A minibinder against a DUF952 domain protein

The surface that the binder covered lay on a DUF952 domain-containing protein from Rhodohalobacter. It took in the target's C-terminal strand, hydrophobic and acidic side chains on nearby strands, and a short helix. Nothing was measured in a lab: the structures were predicted, and every change was judged from those predictions.

Target sequence: MSSNLIFHAVSKRNWNEFNKGGFYNPEGSKYDDGIVCVNANQLKDYINQNFKGRRQVLVLVIDKLRLIPKTVYEKEKQIYLIKDRINMDAILDKIYVKPNEEGVFDIEITED

Starting binder sequence: QEEELRSELRFFYSRDRDGNYIFRGFRITRRGNRIRYHLVGILRNHDEEEFRRAVRRLEEELRREFLAAQ

Folding the sequences together gives this model.
């Protein structure tokens, strides 16, 4: 049974910068293809690959059913790309994650 | 010292592409970096009045079950 939840990882600094006017609207050329989200079972690996050395990562819990912008699933990379700014009411929760003593983000999200 | 187990009950309301009304109830449990989303209720209905009546009943039931599990 589909949960319709997808997950976006961002630094707290960038969240504060891009969270304005009722939207999460990241800027920069790295977002030209869209805002990257992953399924729960990919989140730990994604964070540890992309946020190594950070003291904290913010995970946005996003409901695909409430998303206004178009979302595309890229099968080869197994990621979702949200093609425009994210309406705030699609962000259901924010999870603050810190690394363990080994510097690993050992976050686990399960859906059942 | 020990990570505290936390739980909450969250209700989400949405529409699908066909215009159906959708309700989802999640019990969310957390211990440190381990988070579990348990889908504990779901309703889908094209009729708003039937949906609202069913949701009202289900919300009461889910709240009762959540409090009893505390």
């Amino acid at each position: 049974m589909s949960s319709n939840l997808i997950f976006h990882a961002v630094s707290k600094r960038n969240w504060n910068e891009f969270n304005k006017g009722g939207f999460y609207n990241p800027e920069g050329s790295k977002y030209d293809d869209g805002i990257v989200c992953v399924n729960a079972n990919q989140l730990k690996d994604y964070i540890n690959q992309n946020f190594k050395g950070r003291r904290q990562v913010l995970v946005l819990v996003i409901d695909k059913l409430r998303l206004i912008p178009k979302t595309v699933y890229e099968k080869e990379k197994q990621i979702y790309l949200i093609k425009d700014r994210i309406n705030m009411d699609a962000i259901l929760d924010k999870i603050y994650v810190k690394p363990n003593e080994e510097g690993v983000f050992d976050i686990e999200i399960t859906e059942d | 010292q020990e990570e505290e187990l936390r739980s909450e009950l969250r209700f989400f309301y949405s529409r699908d592409r066909d215009g159906n009304y959708i309700f989802r109830g999640f019990r969310i449990t957390r211990r440190g970096n381990r988070i579990r989303y348990h889908l504990v209720g779901i309703l889908r209905n094209h009729d708003e009045e039937e949906f609202r009546r069913a949701v009202r009943r289900l919300e009461e039931e889910l709240r009762r079950e959540f409090l009893a599990a505390q």

The 70-residue binder began with its third strand paired, backbone to backbone, with target Glu108, Thr110 and Asp112. Its first two strands reached target Leu92, Asp63, Leu65 and Arg66. Each step was made on, and compared with, the best design so far, called the baseline.

1. The first step changed binder isoleucine 35 to glutamate. The isoleucine, on the third strand, had rested against target Ile95, Ile107 and Ile109 while its backbone paired with Glu108 and Thr110. Predicted affinity was far lower, and the change was dropped. No reliable bound arrangement emerged, probably because a carboxylate is costly to bury among hydrophobic side chains.

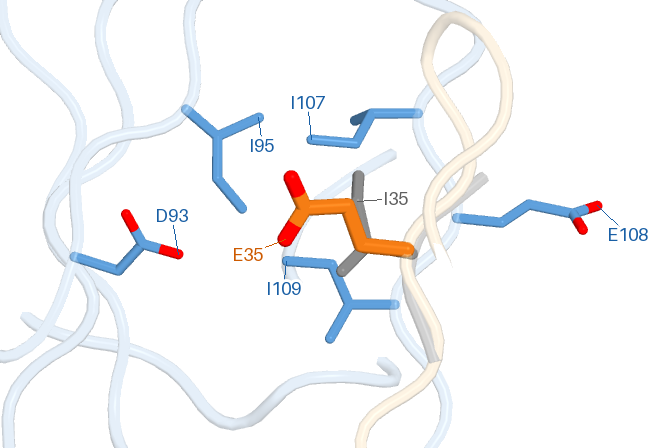
Binder isoleucine 35 to glutamate near target Ile95, Ile107 and Ile109, with the old side chain gray, the new one orange and target residues blue. Here and below, any dashes link polar atoms that lie close in one sampled model; the discussion ignores those that don't recur across predictions.

2. Binder glutamate 65, a helix residue with no lasting target contact, was changed to alanine. Predicted affinity was essentially unchanged, and the baseline stayed. The alanine also lay clear of the target, and either residue suits a helix.

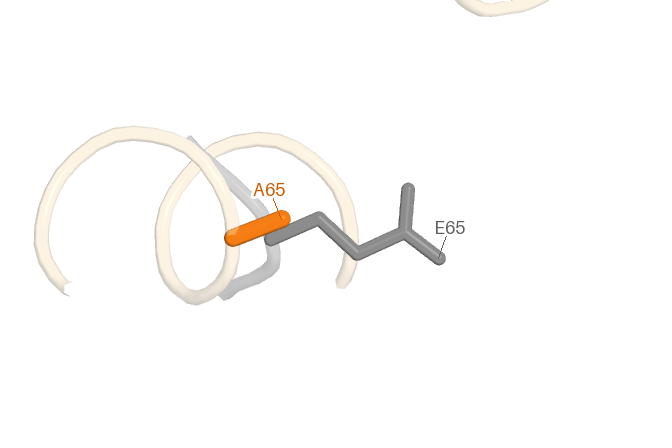
Binder glutamate 65 to alanine, with no target residue close enough to draw.

3. On the binder's second strand, arginine 24 was changed to phenylalanine. The arginine had formed a salt bridge with target Asp63 and leaned on Leu65. The change gave lower predicted affinity and was set aside. The ring only grazed those residues, and although binder Arg17 gained a hydrogen bond to the target, Asn33 and Ile35 lost contacts along the paired strand. Losing the charge that complemented Asp63 was a likely cause.

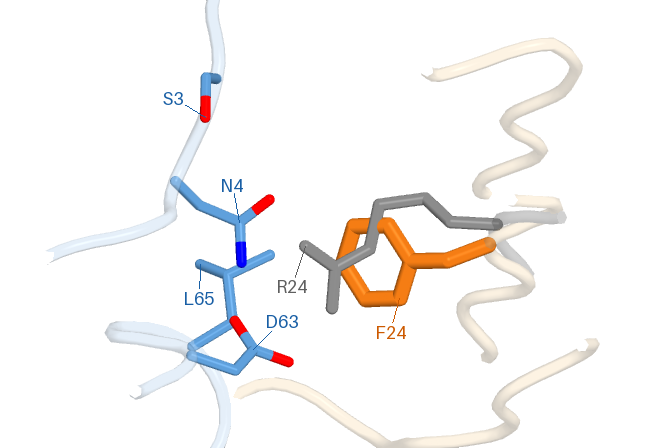
Binder arginine 24 to phenylalanine beside target Asn4, Asp63 and Leu65.

4. This step changed binder arginine 44 to isoleucine, on the third strand, and alanine 69 to serine, in the helix. Neither old residue had kept in contact with the target. Predicted affinity was higher, and the pair entered the baseline. The new residues stayed off the target too, so contacts did not explain the gain. Isoleucine favors strands and might have steadied the fold, but neither change was tested alone.

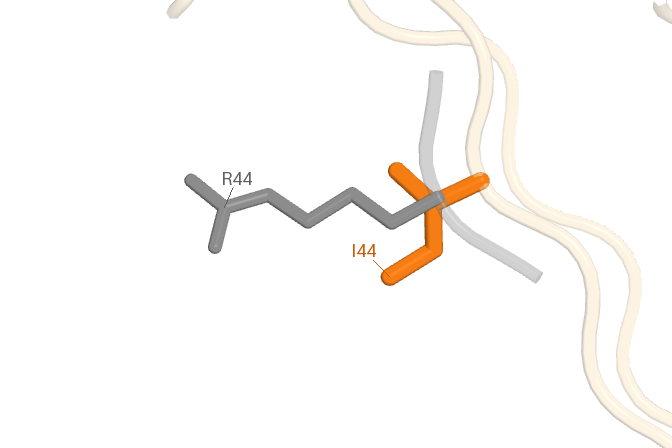
Binder arginine 44 to isoleucine, with no target residue in drawing range.

5. Binder arginine 10, on the first strand, was changed to asparagine. It had hydrogen-bonded to the backbone of target Leu92 and formed a salt bridge with Asp93. Predicted affinity came out lower, so the arginine stayed. Asparagine held no lasting contact, presumably lacking both the reach and the positive charge for this site.

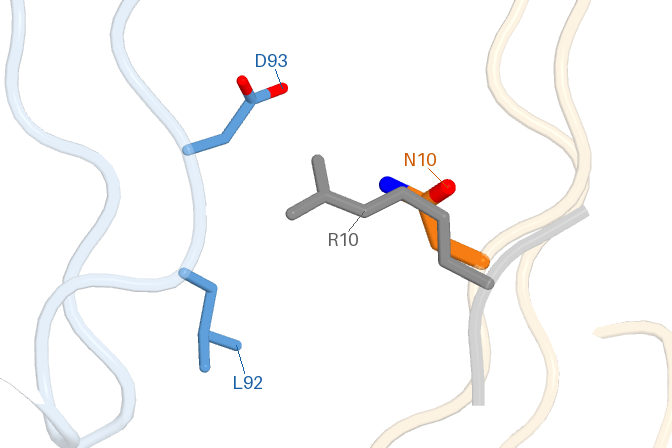
Binder arginine 10 to asparagine near target Leu92 and Asp93.

6. Next, binder arginine 30 was changed to tyrosine, at a second-strand position with no persistent target contact. Predicted affinity was much lower, and the step was discarded. The tyrosine merely brushed target Asp93, while binder Ile35 lost its packing against target Ile107 and binder Asn33 switched backbone partners. These shifts hardly explained so large a loss, though positive charge near Asp93 may have mattered.

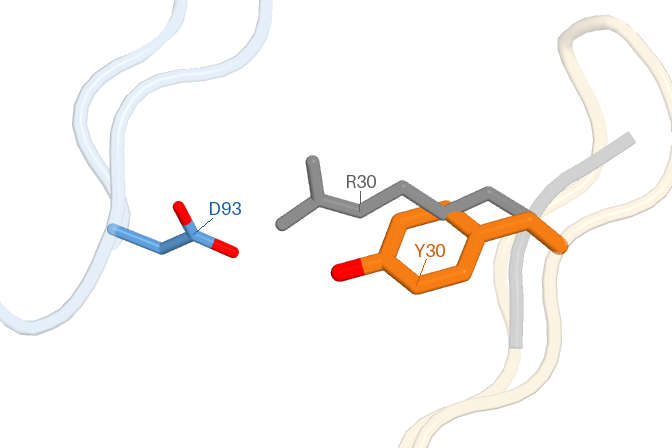
Binder arginine 30 to tyrosine with target Asp93.

7. Binder leucine 39, a third-strand residue lying against target Met1, was changed to tyrosine. The result was lower predicted affinity, and the leucine was retained. The tyrosine settled against target Ser3 instead, and binder Phe26, Arg34 and Tyr37 picked up packing contacts. These additions gave no clear reason for the loss, and showed that extra contacts need not improve a prediction.

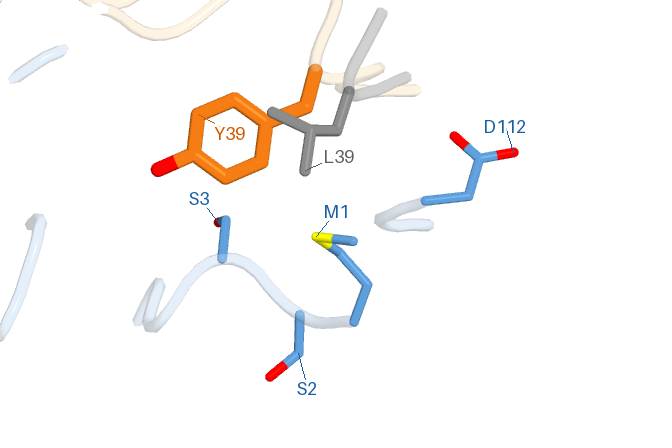
Binder leucine 39 to tyrosine among target Met1, Ser2, Ser3 and Asp112.

8. Binder arginine 36 was changed to glutamate. From the third strand, the arginine had lain against target Asp112 and formed a salt bridge with it. Predicted affinity was lower, and the baseline stood. The glutamate only skimmed target Thr110, although binder His38 gained a hydrogen bond to Asp112. The reversal probably turned attraction into repulsion at the target's acidic C-terminus.

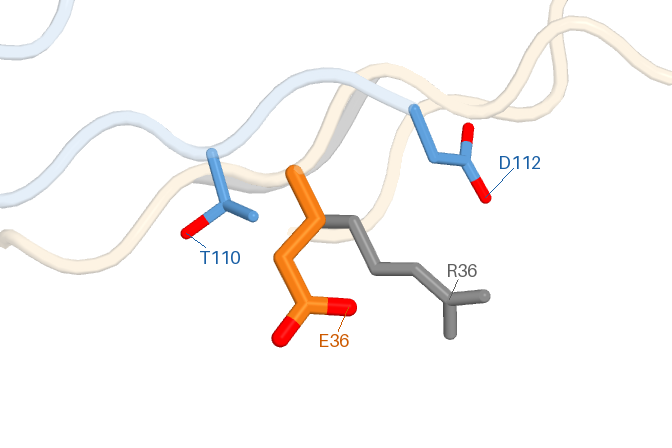
Binder arginine 36 to glutamate next to target Thr110 and Asp112.

9. On the first strand, binder serine 14 was changed to glutamate. The serine had lightly touched target Leu65 and Arg66. This step yielded lower predicted affinity and was not kept. The glutamate formed a salt bridge with target Arg66 but also came close to Asp63, and repulsion from that like charge may have outweighed the new pairing.

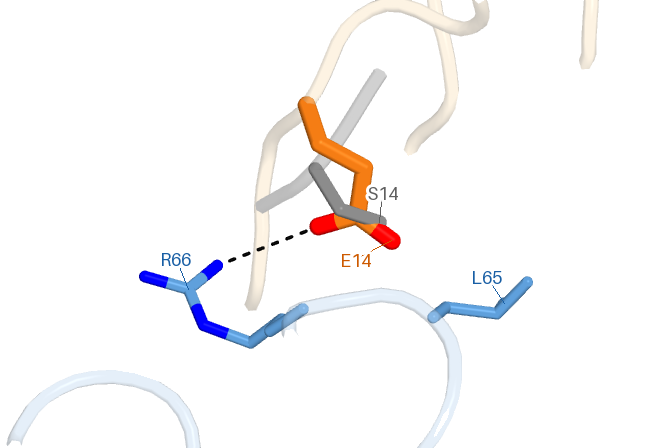
Binder serine 14 to glutamate near target Leu65 and Arg66.

10. Binder arginine 34, on the third strand and in marginal contact with target Glu108, was changed to glutamine. Predicted affinity stayed about level, so the baseline remained. The glutamine lay against Glu108. The arginine had formed no salt bridge there, which may be why its charge was dispensable.

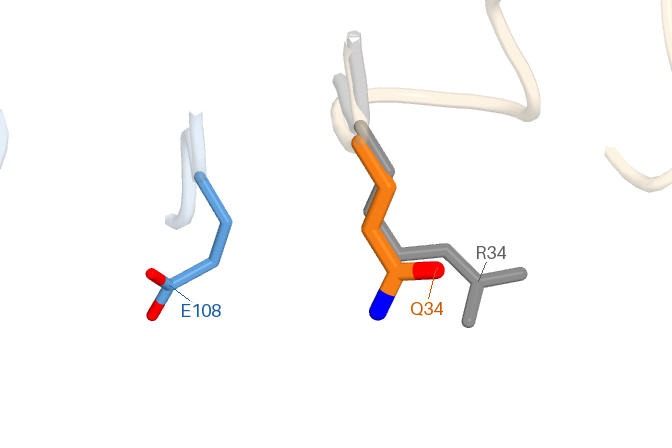
Binder arginine 34 to glutamine beside target Glu108.

11. Two binder changes came together: isoleucine 28 to valine and arginine 36 to histidine. The isoleucine, on the second strand, had grazed target Asp93, and the arginine had been paired with Asp112. Predicted affinity was lower, and both were dropped. The valine lost touch with the target, while the histidine hydrogen-bonded to Thr110 and Asp112 and lay against them and Glu111. A mostly neutral histidine may have been a poor substitute for the salt bridge, in line with step 8, but the valine could have shared the blame.

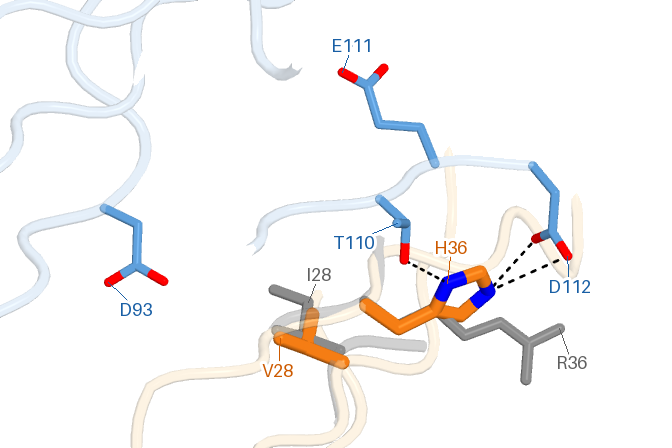
Binder isoleucine 28 to valine and arginine 36 to histidine, with target Asp93, Thr110, Glu111 and Asp112.

12. Binder arginine 15, a first-strand residue just touching target Leu65, was changed to glutamine. There was little difference in predicted affinity, and the arginine was left in place. Glutamine made the same faint contact, suggesting that this side chain contributed little.

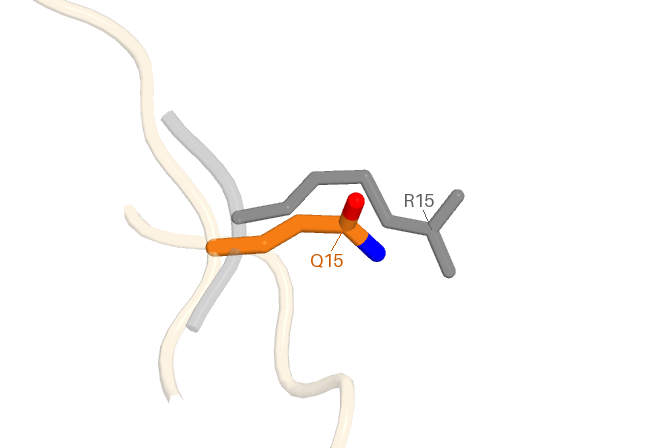
Binder arginine 15 to glutamine, with no target residue near enough to show.

13. This step changed binder arginine 10 to isoleucine and arginine 24 to alanine. The former had engaged target Leu92 and Asp93, the latter Asp63 and Leu65. The pair had lower predicted affinity and was rejected. Neither replacement maintained a target contact, though binder Phe12 and Phe26 gained packing. The loss of both salt bridges was the likely reason, as steps 3 and 5 suggested, but their shares could not be separated.

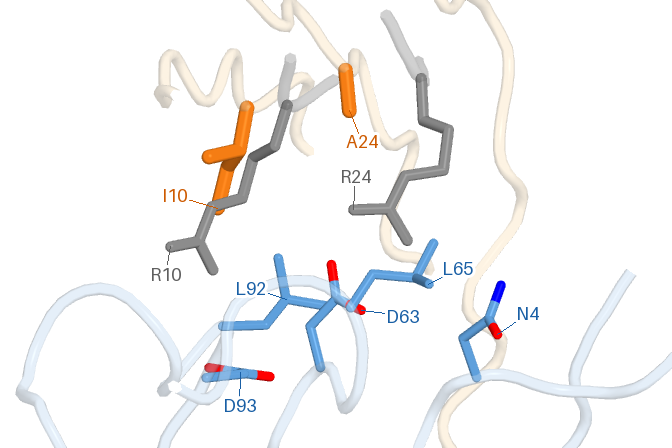
Binder arginine 10 to isoleucine and arginine 24 to alanine, with target Asp63, Leu65, Leu92 and Asp93.

14. Binder arginine 10 was changed to tyrosine, along with isoleucine 28 to proline. The arginine had bonded to target Leu92 and Asp93, and the isoleucine had brushed Asp93. Predicted affinity was far lower, and neither was kept. The binder could no longer be placed on the target with confidence. Beyond the lost charge, proline may have disrupted the second strand, since it has no backbone amide hydrogen to offer a sheet; neither change was isolated.

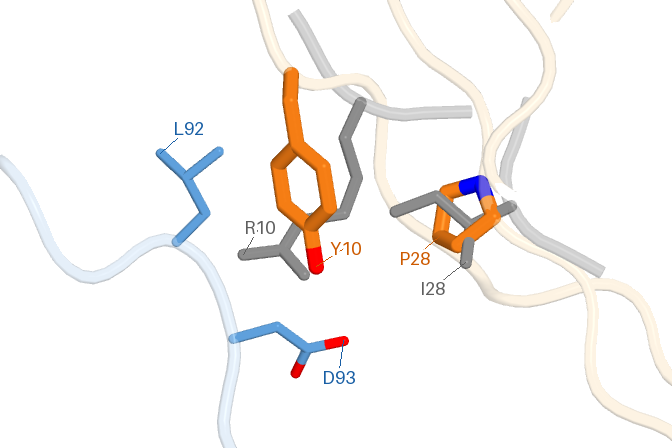
Binder arginine 10 to tyrosine and isoleucine 28 to proline, near target Leu92 and Asp93.

15. Binder phenylalanine 12 to valine was combined with arginine 24 to phenylalanine. Phe12, on the first strand, had rested on target Leu92, and Arg24 had met Asp63 and Leu65. Much lower predicted affinity followed, leaving the baseline as it was. The valine still reached Leu92, while the new ring lay against target Arg66, with no salt bridge to Asp63. The loss exceeded that in step 3, hinting that the smaller valine added a cost, although the baselines differed.

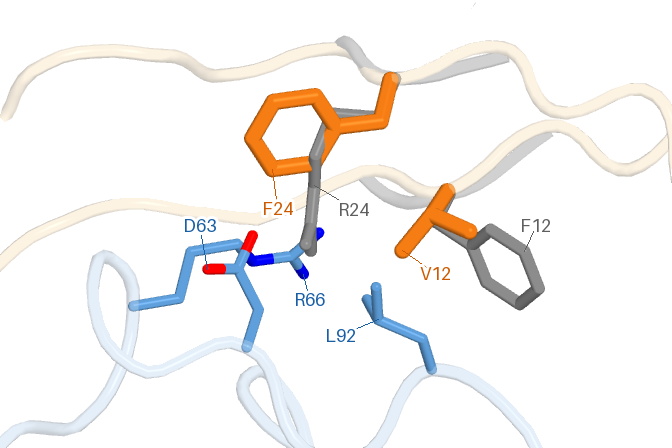
Binder phenylalanine 12 to valine and arginine 24 to phenylalanine, with target Asp63, Arg66 and Leu92 and the old binder laid onto the new pose.

16. Binder tyrosine 37 was changed to phenylalanine. This third-strand residue had nestled against target Leu5, Val61 and Ile109, hydrogen-bonded to Asp93, and paired its backbone with Thr110 and Asp112. Predicted affinity was about the same, and the tyrosine stayed. Phenylalanine preserved everything except the bond to Asp93, so the hydroxyl appeared to add little.

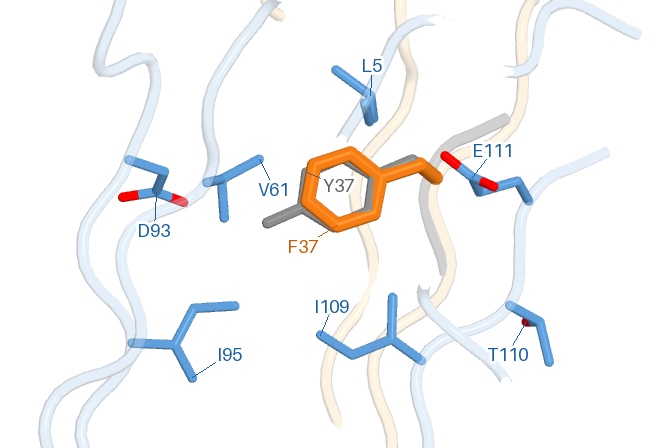
Binder tyrosine 37 to phenylalanine among target Leu5, Val61, Asp93 and Ile109.

17. Binder isoleucine 35, seated against target Ile95, Ile107 and Ile109, was changed to serine. Predicted affinity was far lower, and the change was abandoned. Serine kept the backbone pairing with target Glu108 and Thr110 but none of the side-chain packing. Together with step 1, this suggested that the position needed hydrophobic bulk as well as strand pairing.

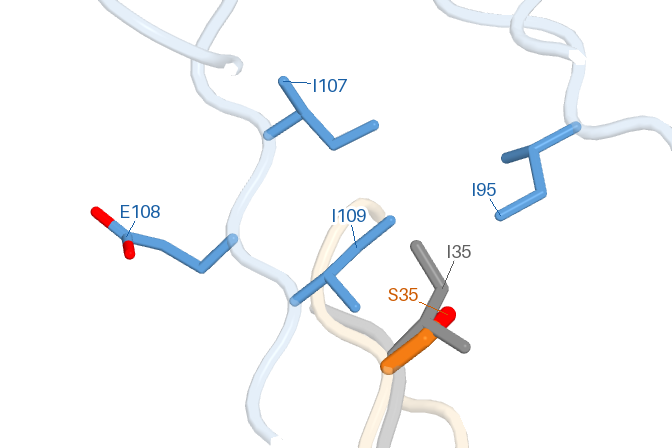
Binder isoleucine 35 to serine near target Ile95, Ile107 and Ile109.

18. Binder leucine 39, which had lain against target Met1, was changed to phenylalanine. Predicted affinity was much higher, and this design became the baseline. The new residue's backbone hydrogen-bonded to that of target Asp112, extending the strand pairing. Binder Phe12 and Ile22 gained packing on target Arg66, and binder Arg24 a hydrogen bond to Asn4, while Asn33 and Ile35 lost contact with target Ile107. The gain may have come from this reseating. Tyrosine had not brought it about in step 7, perhaps because of its hydroxyl, though the contacts did not show why.

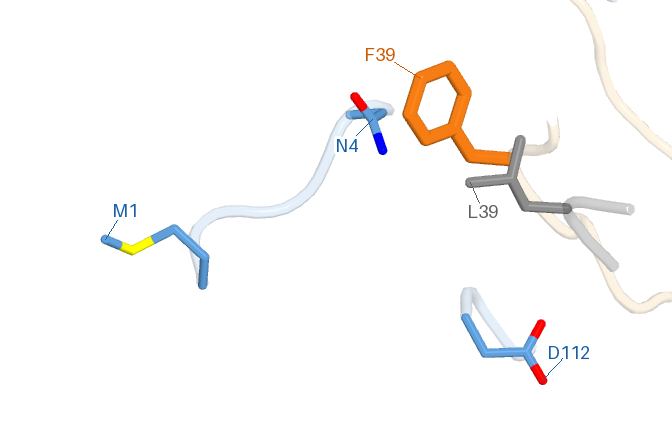
Binder leucine 39 to phenylalanine with target Met1, Asn4 and Asp112.

19. Binder tyrosine 13, on the first strand and in light contact with target Arg66, was changed to proline. Predicted affinity was far lower, so the tyrosine remained. Proline touched Arg66 just as lightly, but binder Ile22 moved from target Arg66 to Leu65, Arg24 lost Arg66, and Ile42 lost Leu65. Proline probably distorted the sheet that positioned these side chains.

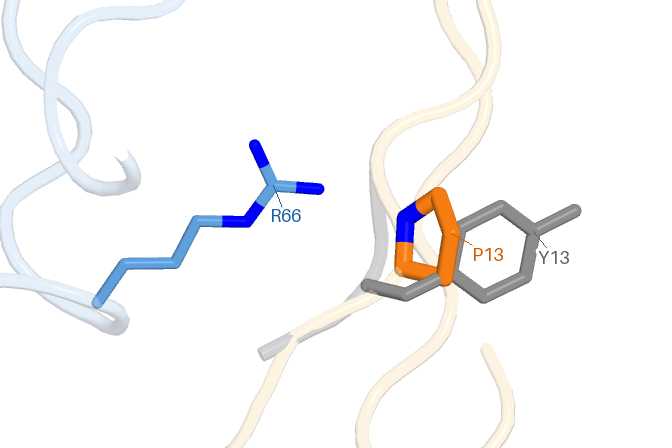
Binder tyrosine 13 to proline beside target Arg66.

The best design overall came from step 18 and carried arginine 44 to isoleucine, alanine 69 to serine and leucine 39 to phenylalanine. Its interface was modelled with confidence, and its predicted affinity was far higher than at the start.

Final binder sequence: QEEELRSELRFFYSRDRDGNYIFRGFRITRRGNRIRYHFVGILINHDEEEFRRAVRRLEEELRREFLASQ

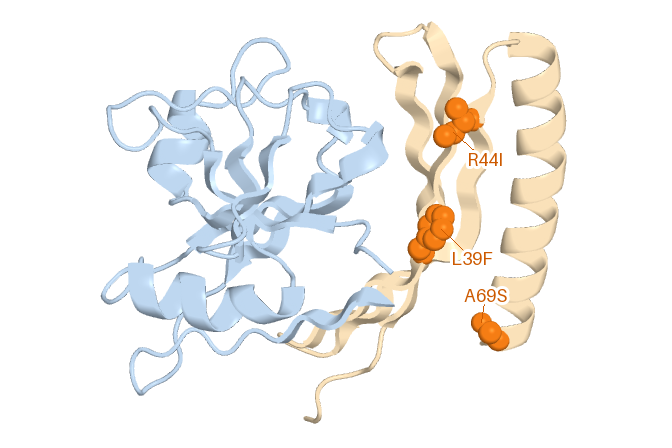
The final complex, with the target pale blue, the binder pale orange and the side chains that differ from the start as orange spheres.

Against this target, the predictions favored a binder strand paired with the target backbone from Glu108 to Asp112 and backed by hydrophobic side chains. Binder position 35 needed a residue like isoleucine, facing target Ile95. Position 37 accepted either tyrosine or phenylalanine against target Leu5, Val61 and Ile109. At position 39, phenylalanine was strongly favored over leucine, and tyrosine fared worst.

Around that core, the predictions favored arginines facing the target's aspartates: binder Arg10 and Arg30 with Asp93, Arg24 with Asp63, and Arg36 with Asp112, all salt bridges in the final model. Binder Phe12 covered target Leu92 and Arg66, though it was never varied alone. Binder positions 15, 34 and 65 tolerated the neutral replacements tried. The predictions argued against polar or charged residues at binder position 35, glutamate near target Asp63 or Asp112, removal of the paired arginines, and proline within the binder's strands.